# Side-chain choices for a minibinder against a GCN5 family acetyltransferase

The target is a GCN5 family acetyltransferase from Flavobacteriales, or possibly one domain of it: MFPVLFTNRLVLNRIEDVDVESIFSLRSDEEVARYIKRGPDHDIQQAYDFIRLARDRYENKSAINWAIRKKETPDLIGGICLWKISADRKTAEIGYDLKPLHHGKGIMSEAMVTIIEYGFSTLGLDKIEAFTSRYNEASKSLLLKHNFILNPERIDEDNMDNLIFELKRNPTLQPVG

The starting design is a minibinder of 69 residues: MNRQERKDFQMLEQVRELLERFRQTGDKVTLEYLIRFAKMVKKHLSPEGKAKVQAVADEAKALLKKVNQ

Predicted complex (target, then binder):
């Protein structure tokens, strides 16, 4: 059964063909695609292909793609995923996007907390990695807020603009009296 | 299956999964969400798809009333 997750304001559930217009709107938006090397989508068939790819990867256990929806108005407003799940099932990559109208309201932070907890507690991951453009200040700030640490030894040879951040399970607690 | 039929099938499967999730967990938030989700997605469905999704939503409403007693 798909892992539907509830937060204070959000429901994270499966992306389906009914979402195709929202997916296309999201992936064709020039601000959303600003730091994507491929560029924005320009054909709605690309949105259908993305939805099919997300389903196929879920079925073969290599990824989980969630729609981000508000409980009160459950149209898809963004996406968050754990993908490229390693063969030993201990490492995954997190990816995310959000329609610009919904930025600045803590929505992605709320989704990210929930997906990180799911990844560590339910999937048994030891590490979550994030790839983001060195020019994407909002994404870098989000990752740092959630305690990701830049790994300068890792290079994305497929996109040299990317930095690679990582978050390990059970960070050291350091209470000082 | 054409695109409309696929949308109908997928939405029916999603609301059925939500109902099954409620039966496994007892969490009424799942029923509340199911009802809102069904209402929102009906604009994307054929008349037949709407009827099938509405039947699941009606069952969820009945269960929610019982939970709220």

Two binder helices meet the site. Helix 1 runs from the target's Q45 and Y48, along a largely polar stretch formed by its N13, R14, E16, D17 and V18, to its N-terminus. Helix 2 covers the target's nonpolar F6 and V11 and the loop around its P74.

Every structure and every verdict on binding here comes from computation, and none from measurement. Each design is made from the running best, initially the starting design, and compared with it. Mutations are always in the binder.

## 1. Q14K

Q14K is predicted to destabilize the complex. The glutamine, on helix 1, hydrogen-bonds to the target's N13 and E16 and rests against E16. Lysine might seem a good partner for a glutamate, but it cannot both donate and accept hydrogen bonds as an amide does. That may be the cost, although the variant gives no reliable bound structure to inspect.

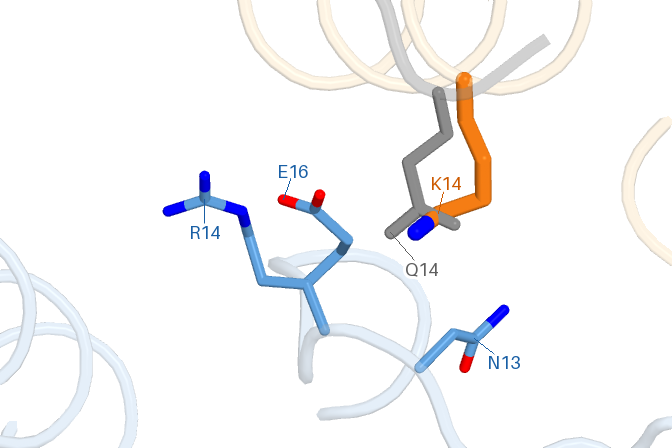
Q14K, with the old side chain in gray, the new one in orange, and target residues N13, R14 and E16 in blue. Only one of the repeated predictions is pictured each time, with dashes for its possible hydrogen bonds; the description keeps to bonds found in a majority of the models.

## 2. R6K and H44S

Together, R6K and H44S give a less stable predicted complex. R6, on helix 1, forms a salt bridge with the target's D17, while H44, on helix 2, touches the target's V18. Both replacements are shorter and may fail to reach these partners. The binder's placement becomes uncertain, and neither mutation can be singled out.

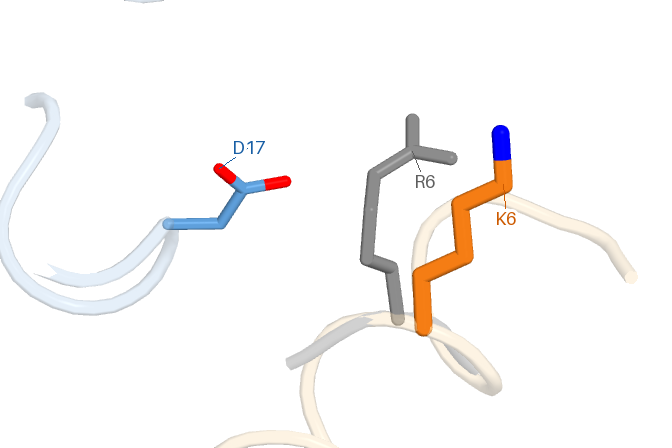
R6K beside target D17, with the variant laid onto the earlier design's pose.

## 3. Q14L

Destabilization is also the prediction for Q14L. Leucine is close to glutamine in size, but its side chain cannot hydrogen-bond to the target's N13 or E16, and no dependable binding mode emerges. With both a charged and a nonpolar replacement faring worse, the neutral amide seems to suit this polar spot.

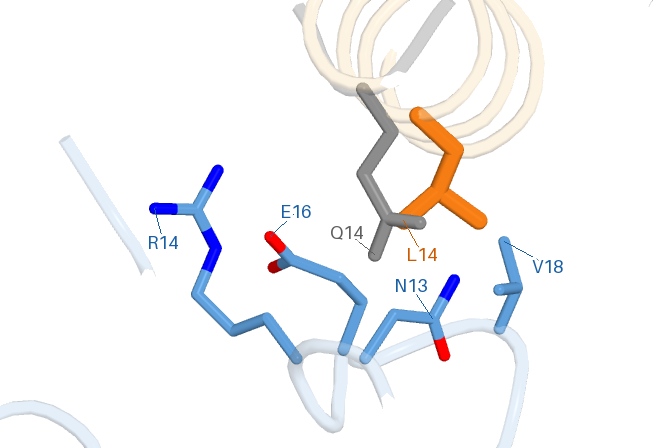
Q14L among target residues N13, R14, E16 and V18.

## 4. Q10Y and F37E

The pair Q10Y and F37E is expected to destabilize the complex. On helix 1, Q10 lies against the target's E16 and D17 and hydrogen-bonds to the D17 backbone. On helix 2, F37 contacts the target's P74. Tyrosine may be too bulky for the first site, or glutamate too polar for the second, but the model is too uncertain to say which.

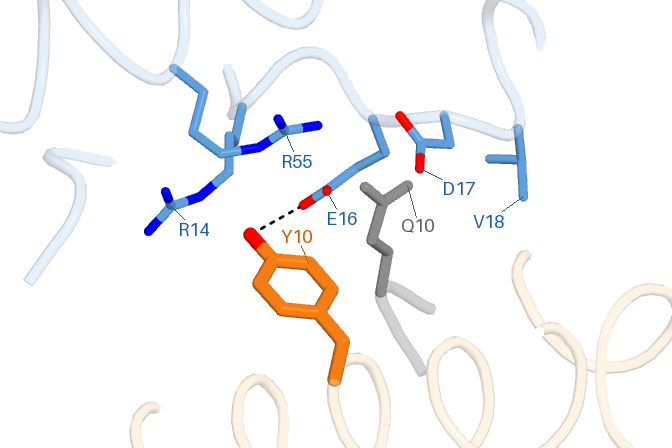
Q10Y with target residues R14, E16, D17, V18 and R55.

## 5. E17L

E17L leaves predicted stability about the same. This helix 1 position gives up a salt bridge with the target's R14 and instead leans on the target's M1. The binder's L18, R21 and T30 gain contact with target F6, while R21 leaves target M1. New packing may offset the lost charge pair. The running best keeps E17.

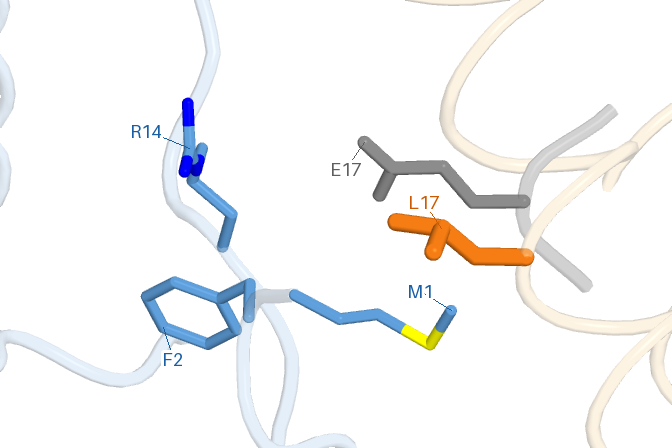
E17L near target residues M1, F2 and R14.

## 6. Y33M

With Y33M, the complex is predicted to lose stability. The tyrosine projects from helix 2 onto the target's F6 and V11. Methionine is hydrophobic, but its flexible chain is probably a poor substitute for a flat, rigid ring. Its own contacts cannot be assigned with confidence.

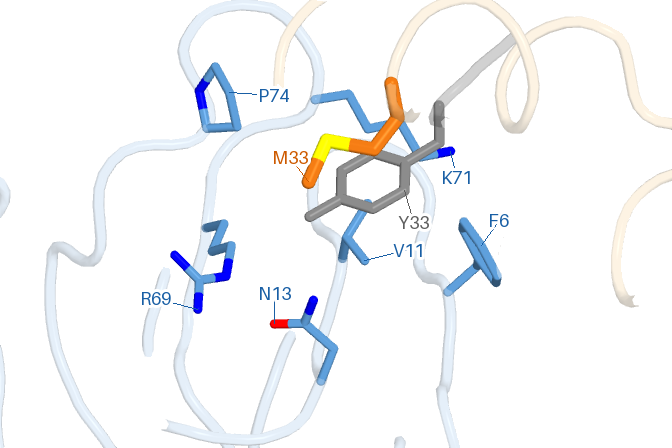
Y33M with target residues including F6, V11 and P74.

## 7. R21Q

R21Q is predicted neither to stabilize nor to destabilize the complex appreciably. The arginine, late in helix 1, touches the target's M1 and V4 and hydrogen-bonds to its F2 backbone. Glutamine keeps the M1 contact and bonds to the V4 backbone instead, apparently a fair exchange. Elsewhere, binder L18 reaches target V4, and binder E13 nears the like-charged target E16. The mutation is not kept.

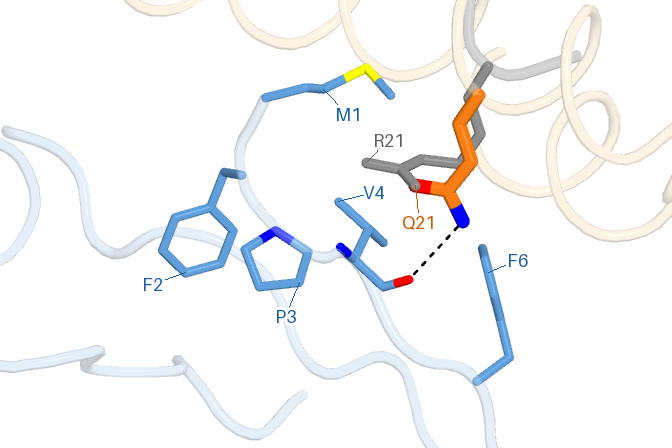
R21Q alongside target residues M1 to V4 and F6.

## 8. Y33M and R36S

Combining Y33M with R36S destabilizes the modelled complex. Helix 2 again loses the ring that covers the target's F6 and V11, along with an arginine that only grazes the target's K71, E72 and P74. No trustworthy arrangement results. Y33M is unfavorable alone and could account for the outcome, and R36S does not rescue it.

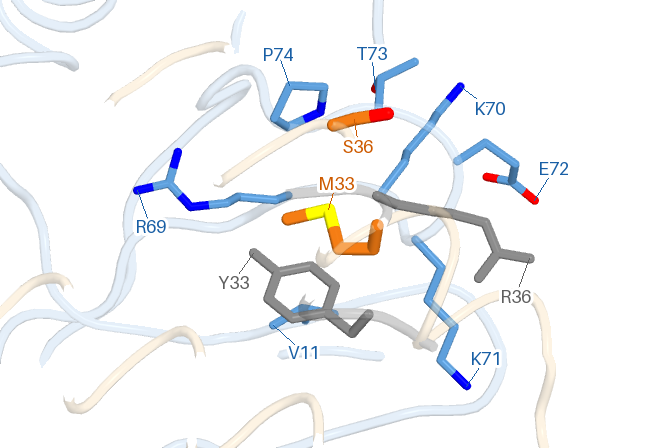
Y33M and R36S with target V11 and the stretch from R69 to P74.

## 9. R21H and M40T

Little change in stability is predicted for R21H with M40T. Histidine exchanges the arginine's contacts with target M1, F2 and V4 for packing against target F6, which binder T30 also reaches. On helix 2, M40 spans the target's T73, P74 and D75, whereas threonine retains only P74. Both positions appear fairly tolerant, though opposing effects could cancel. The starting design remains the running best.

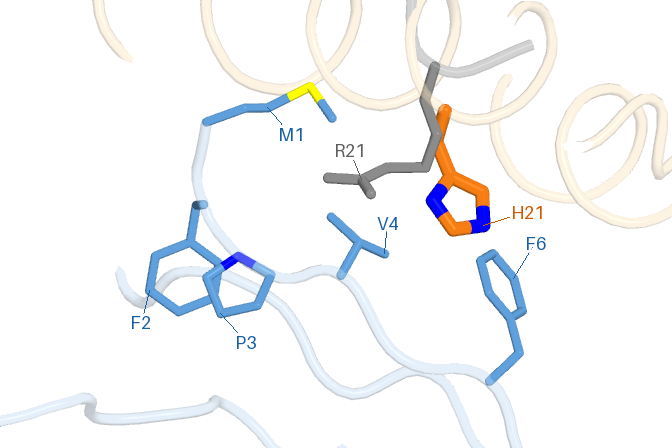
R21H next to target residues M1 to V4 and F6.

## 10. Y33F

Y33F is predicted to stabilize the complex greatly, and this design becomes the running best. Only a hydroxyl is removed. The ring still meets the target's F6 and V11, and now also its N13, R69 and P74. Farther away, binder L18 gains contact with target V4, and binder R6 approaches the like-charged target R52.

A buried hydroxyl must shed its water, which is costly without a replacement hydrogen bond. Removing it plausibly lets the ring settle more snugly into this patch.

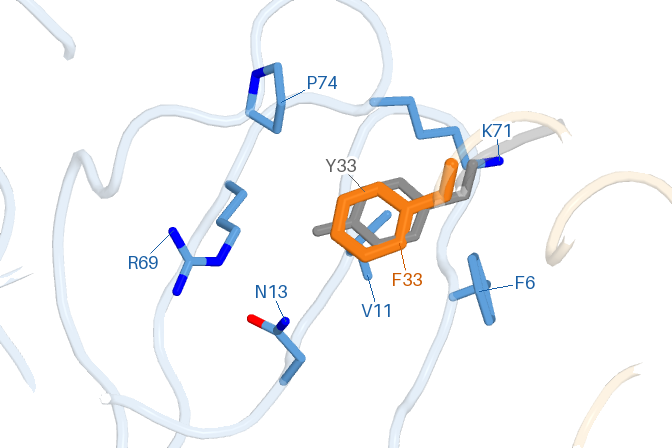
Y33F amid target residues F6, V11, N13, R69, K71 and P74.

## 11. F37Q

A large destabilization is predicted for F37Q. In the running best, F37 lies against the target's R69. The variant binds in a different pose, with the glutamine touching target L5 and hydrogen-bonding to the backbone of target F6. The aromatic ring may help hold helix 2 in place, a role the new hydrogen bond does not seem to fill.

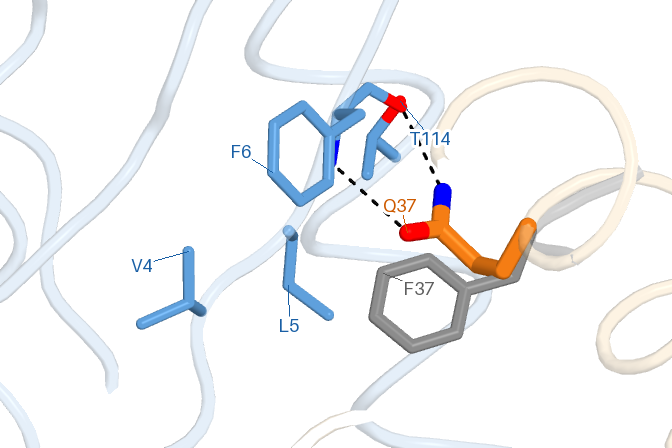
F37Q with target V4, L5, F6 and T114, the old binder laid onto the new pose.

## 12. F33T and R36I

F33T and R36I together sharply destabilize the predicted complex, leaving no well-defined binding mode. Threonine is probably too small to replace a ring that contacts the target's F6, V11, N13, R69 and P74. Isoleucine removes a positive side chain resting on the target's E72. The earlier results make position 33 the likelier cause, but this design cannot separate the two.

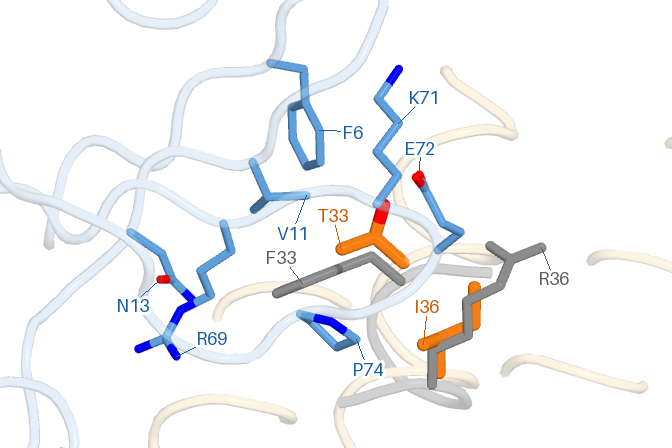
F33T and R36I with target residues including F6, V11, E72 and P74.

## 13. M11Y and V41L

The complex is expected to be far less stable with M11Y and V41L. Locally, both look reasonable. Tyrosine, on helix 1, keeps methionine's contacts with target E16 and V18 and adds a hydrogen bond to the V18 backbone. Leucine, on helix 2, meets V18 where valine only brushed it.

However, binder R3 loses target Q45 and Y48, and binder R6 loses its salt bridge with target D17. The added bulk may lever the start of helix 1 away.

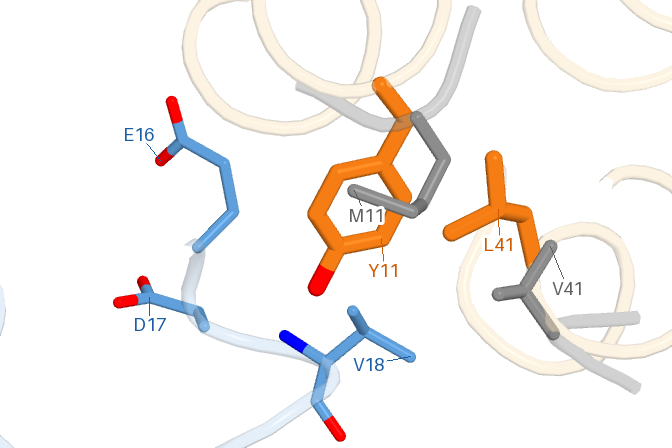
M11Y and V41L by target residues E16, D17 and V18.

## 14. K7R

K7R is predicted to destabilize the complex. Arginine keeps the charge at this helix 1 position and, like lysine, lies against the target's D17 and V18. Binder L18 and E20 lose their contacts with target V4 and M1 respectively, but binder R6 also moves away from the like-charged target R52. These mixed changes do not clearly explain the result.

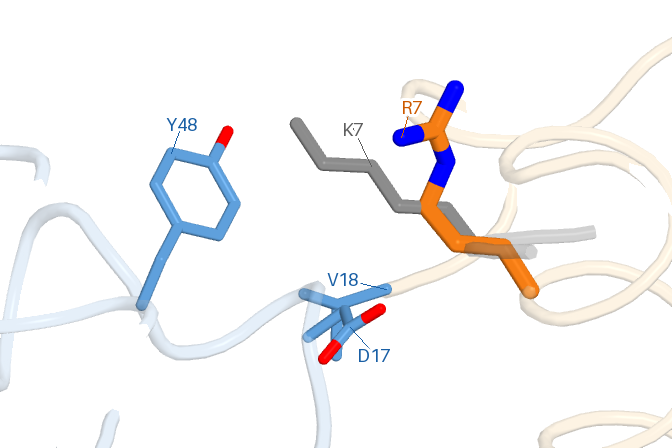
K7R with target residues D17, V18 and Y48.

## 15. K7Y

K7Y likewise lowers computed stability. Tyrosine retains the packing against target D17 and V18 and hydrogen-bonds to target Y48. Other contacts also form, including a hydrogen bond from binder Q10 to target D17, while binder R3 loses its bond to target Q45. That loss may contribute, but the contacts offer no common reason why lysine outperforms both arginine and tyrosine.

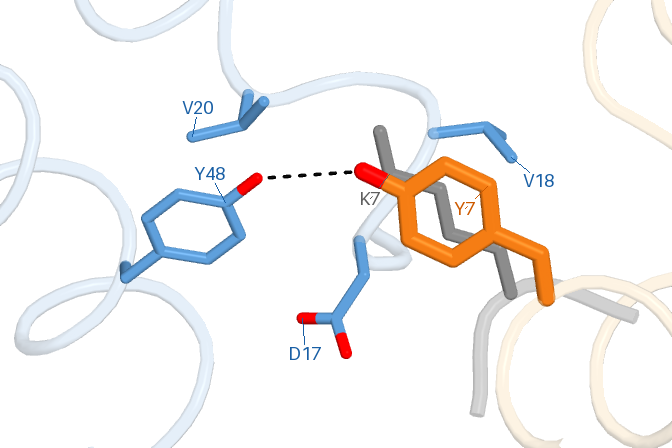
K7Y near target residues D17, V18, V20 and Y48.

## 16. Q14H and F37S

Pairing Q14H with F37S is predicted to destabilize the complex severely. In the running best, Q14 hydrogen-bonds to the target's N13 and F37 rests on its R69. The variant cannot be placed reliably. Each position has already proved sensitive on its own, so losing either the amide or the ring could be responsible.

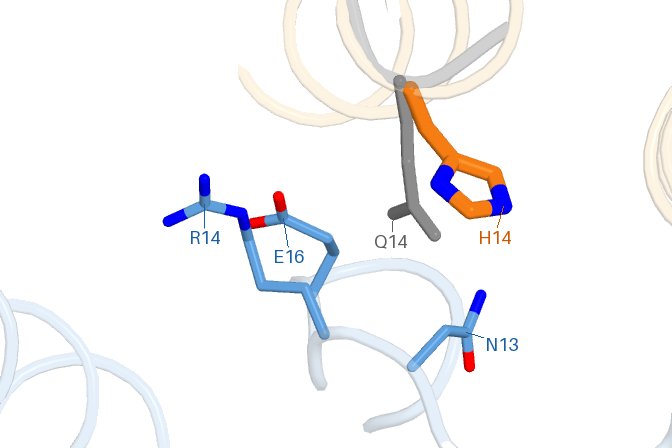
Q14H with target N13, R14 and E16, the variant laid onto the earlier design's pose.

## 17. M11L and T30I

For M11L with T30I, the prediction is strong destabilization. Leucine keeps contact with target E16 but loses V18. On helix 2, isoleucine packs against target F6, which threonine scarcely reached. As in design 13, binder R3 parts from target Q45 and Y48, and the salt bridge from binder R6 to target D17 breaks. The repetition suggests that this end of helix 1 is an important anchor.

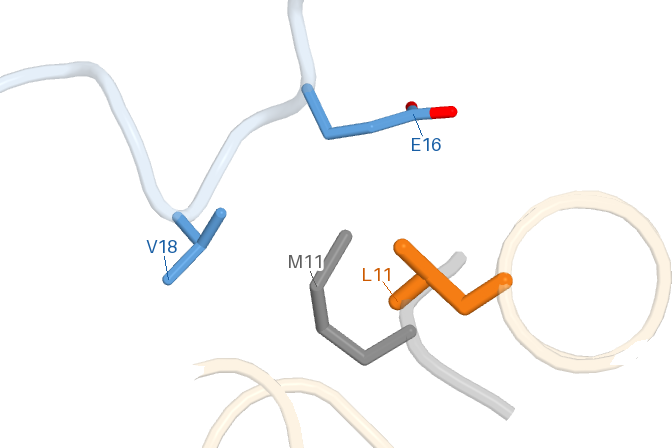
M11L beside target residues E16 and V18.

## 18. M11S and T30V

M11S with T30V is predicted to stabilize the complex, and both mutations enter the running best. Serine only skims target V18, giving up methionine's packing there and on E16. Valine, shaped like threonine but with a methyl in place of the hydroxyl, settles against target F6. Binder Q14 shifts its hydrogen bond from target N13 to the R14 backbone and gains contact with E16, while binder L18 leaves target V4.

A small residue at 11 may let helix 1 seat comfortably, and valine may suit the aromatic F6. Neither is tested alone, and since I30 also reaches F6, that contact does not ensure a gain.

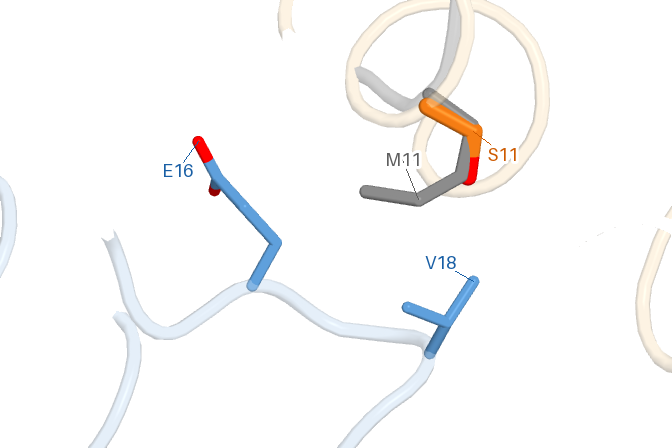
M11S beside target residues E16 and V18.

## What the target wants from a binder

The best design overall carries M11S, T30V and Y33F, and its predicted complex is far more stable than the starting one, with a confidently modelled interface.

Its sequence is: MNRQERKDFQSLEQVRELLERFRQTGDKVVLEFLIRFAKMVKKHLSPEGKAKVQAVADEAKALLKKVNQ

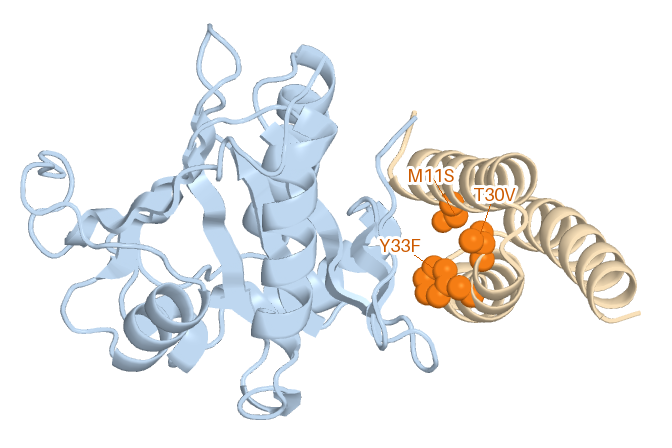
The whole final complex, with the target in pale blue, the binder in pale orange, and the side chains that differ from the start as orange spheres.

On helix 2, the predictions favor nonpolar, largely aromatic packing. The clearest preference is for phenylalanine at binder position 33, against the target's F6, V11 and P74, where tyrosine and methionine both do worse. Phenylalanine is also favored at 37, against target R69. Valine at 30, facing target F6, is favored in combination with serine at 11.

On helix 1, they favor well-placed polar side chains: glutamine at 14 beside target R14 and E16, and lysine at 7 over target D17 and V18. The best design also keeps R3 on target Q45 and Y48, and R6 and Q10 on target D17, though none of these is tested alone. Binder positions 17, 21 and 40 appear more forgiving.

The predictions argue against replacing the rings at 33 and 37 with small or polar groups, giving up the amide at 14, or adding bulk around target V18. An extra local contact is not expected to help if the start of helix 1 loses its hold in return.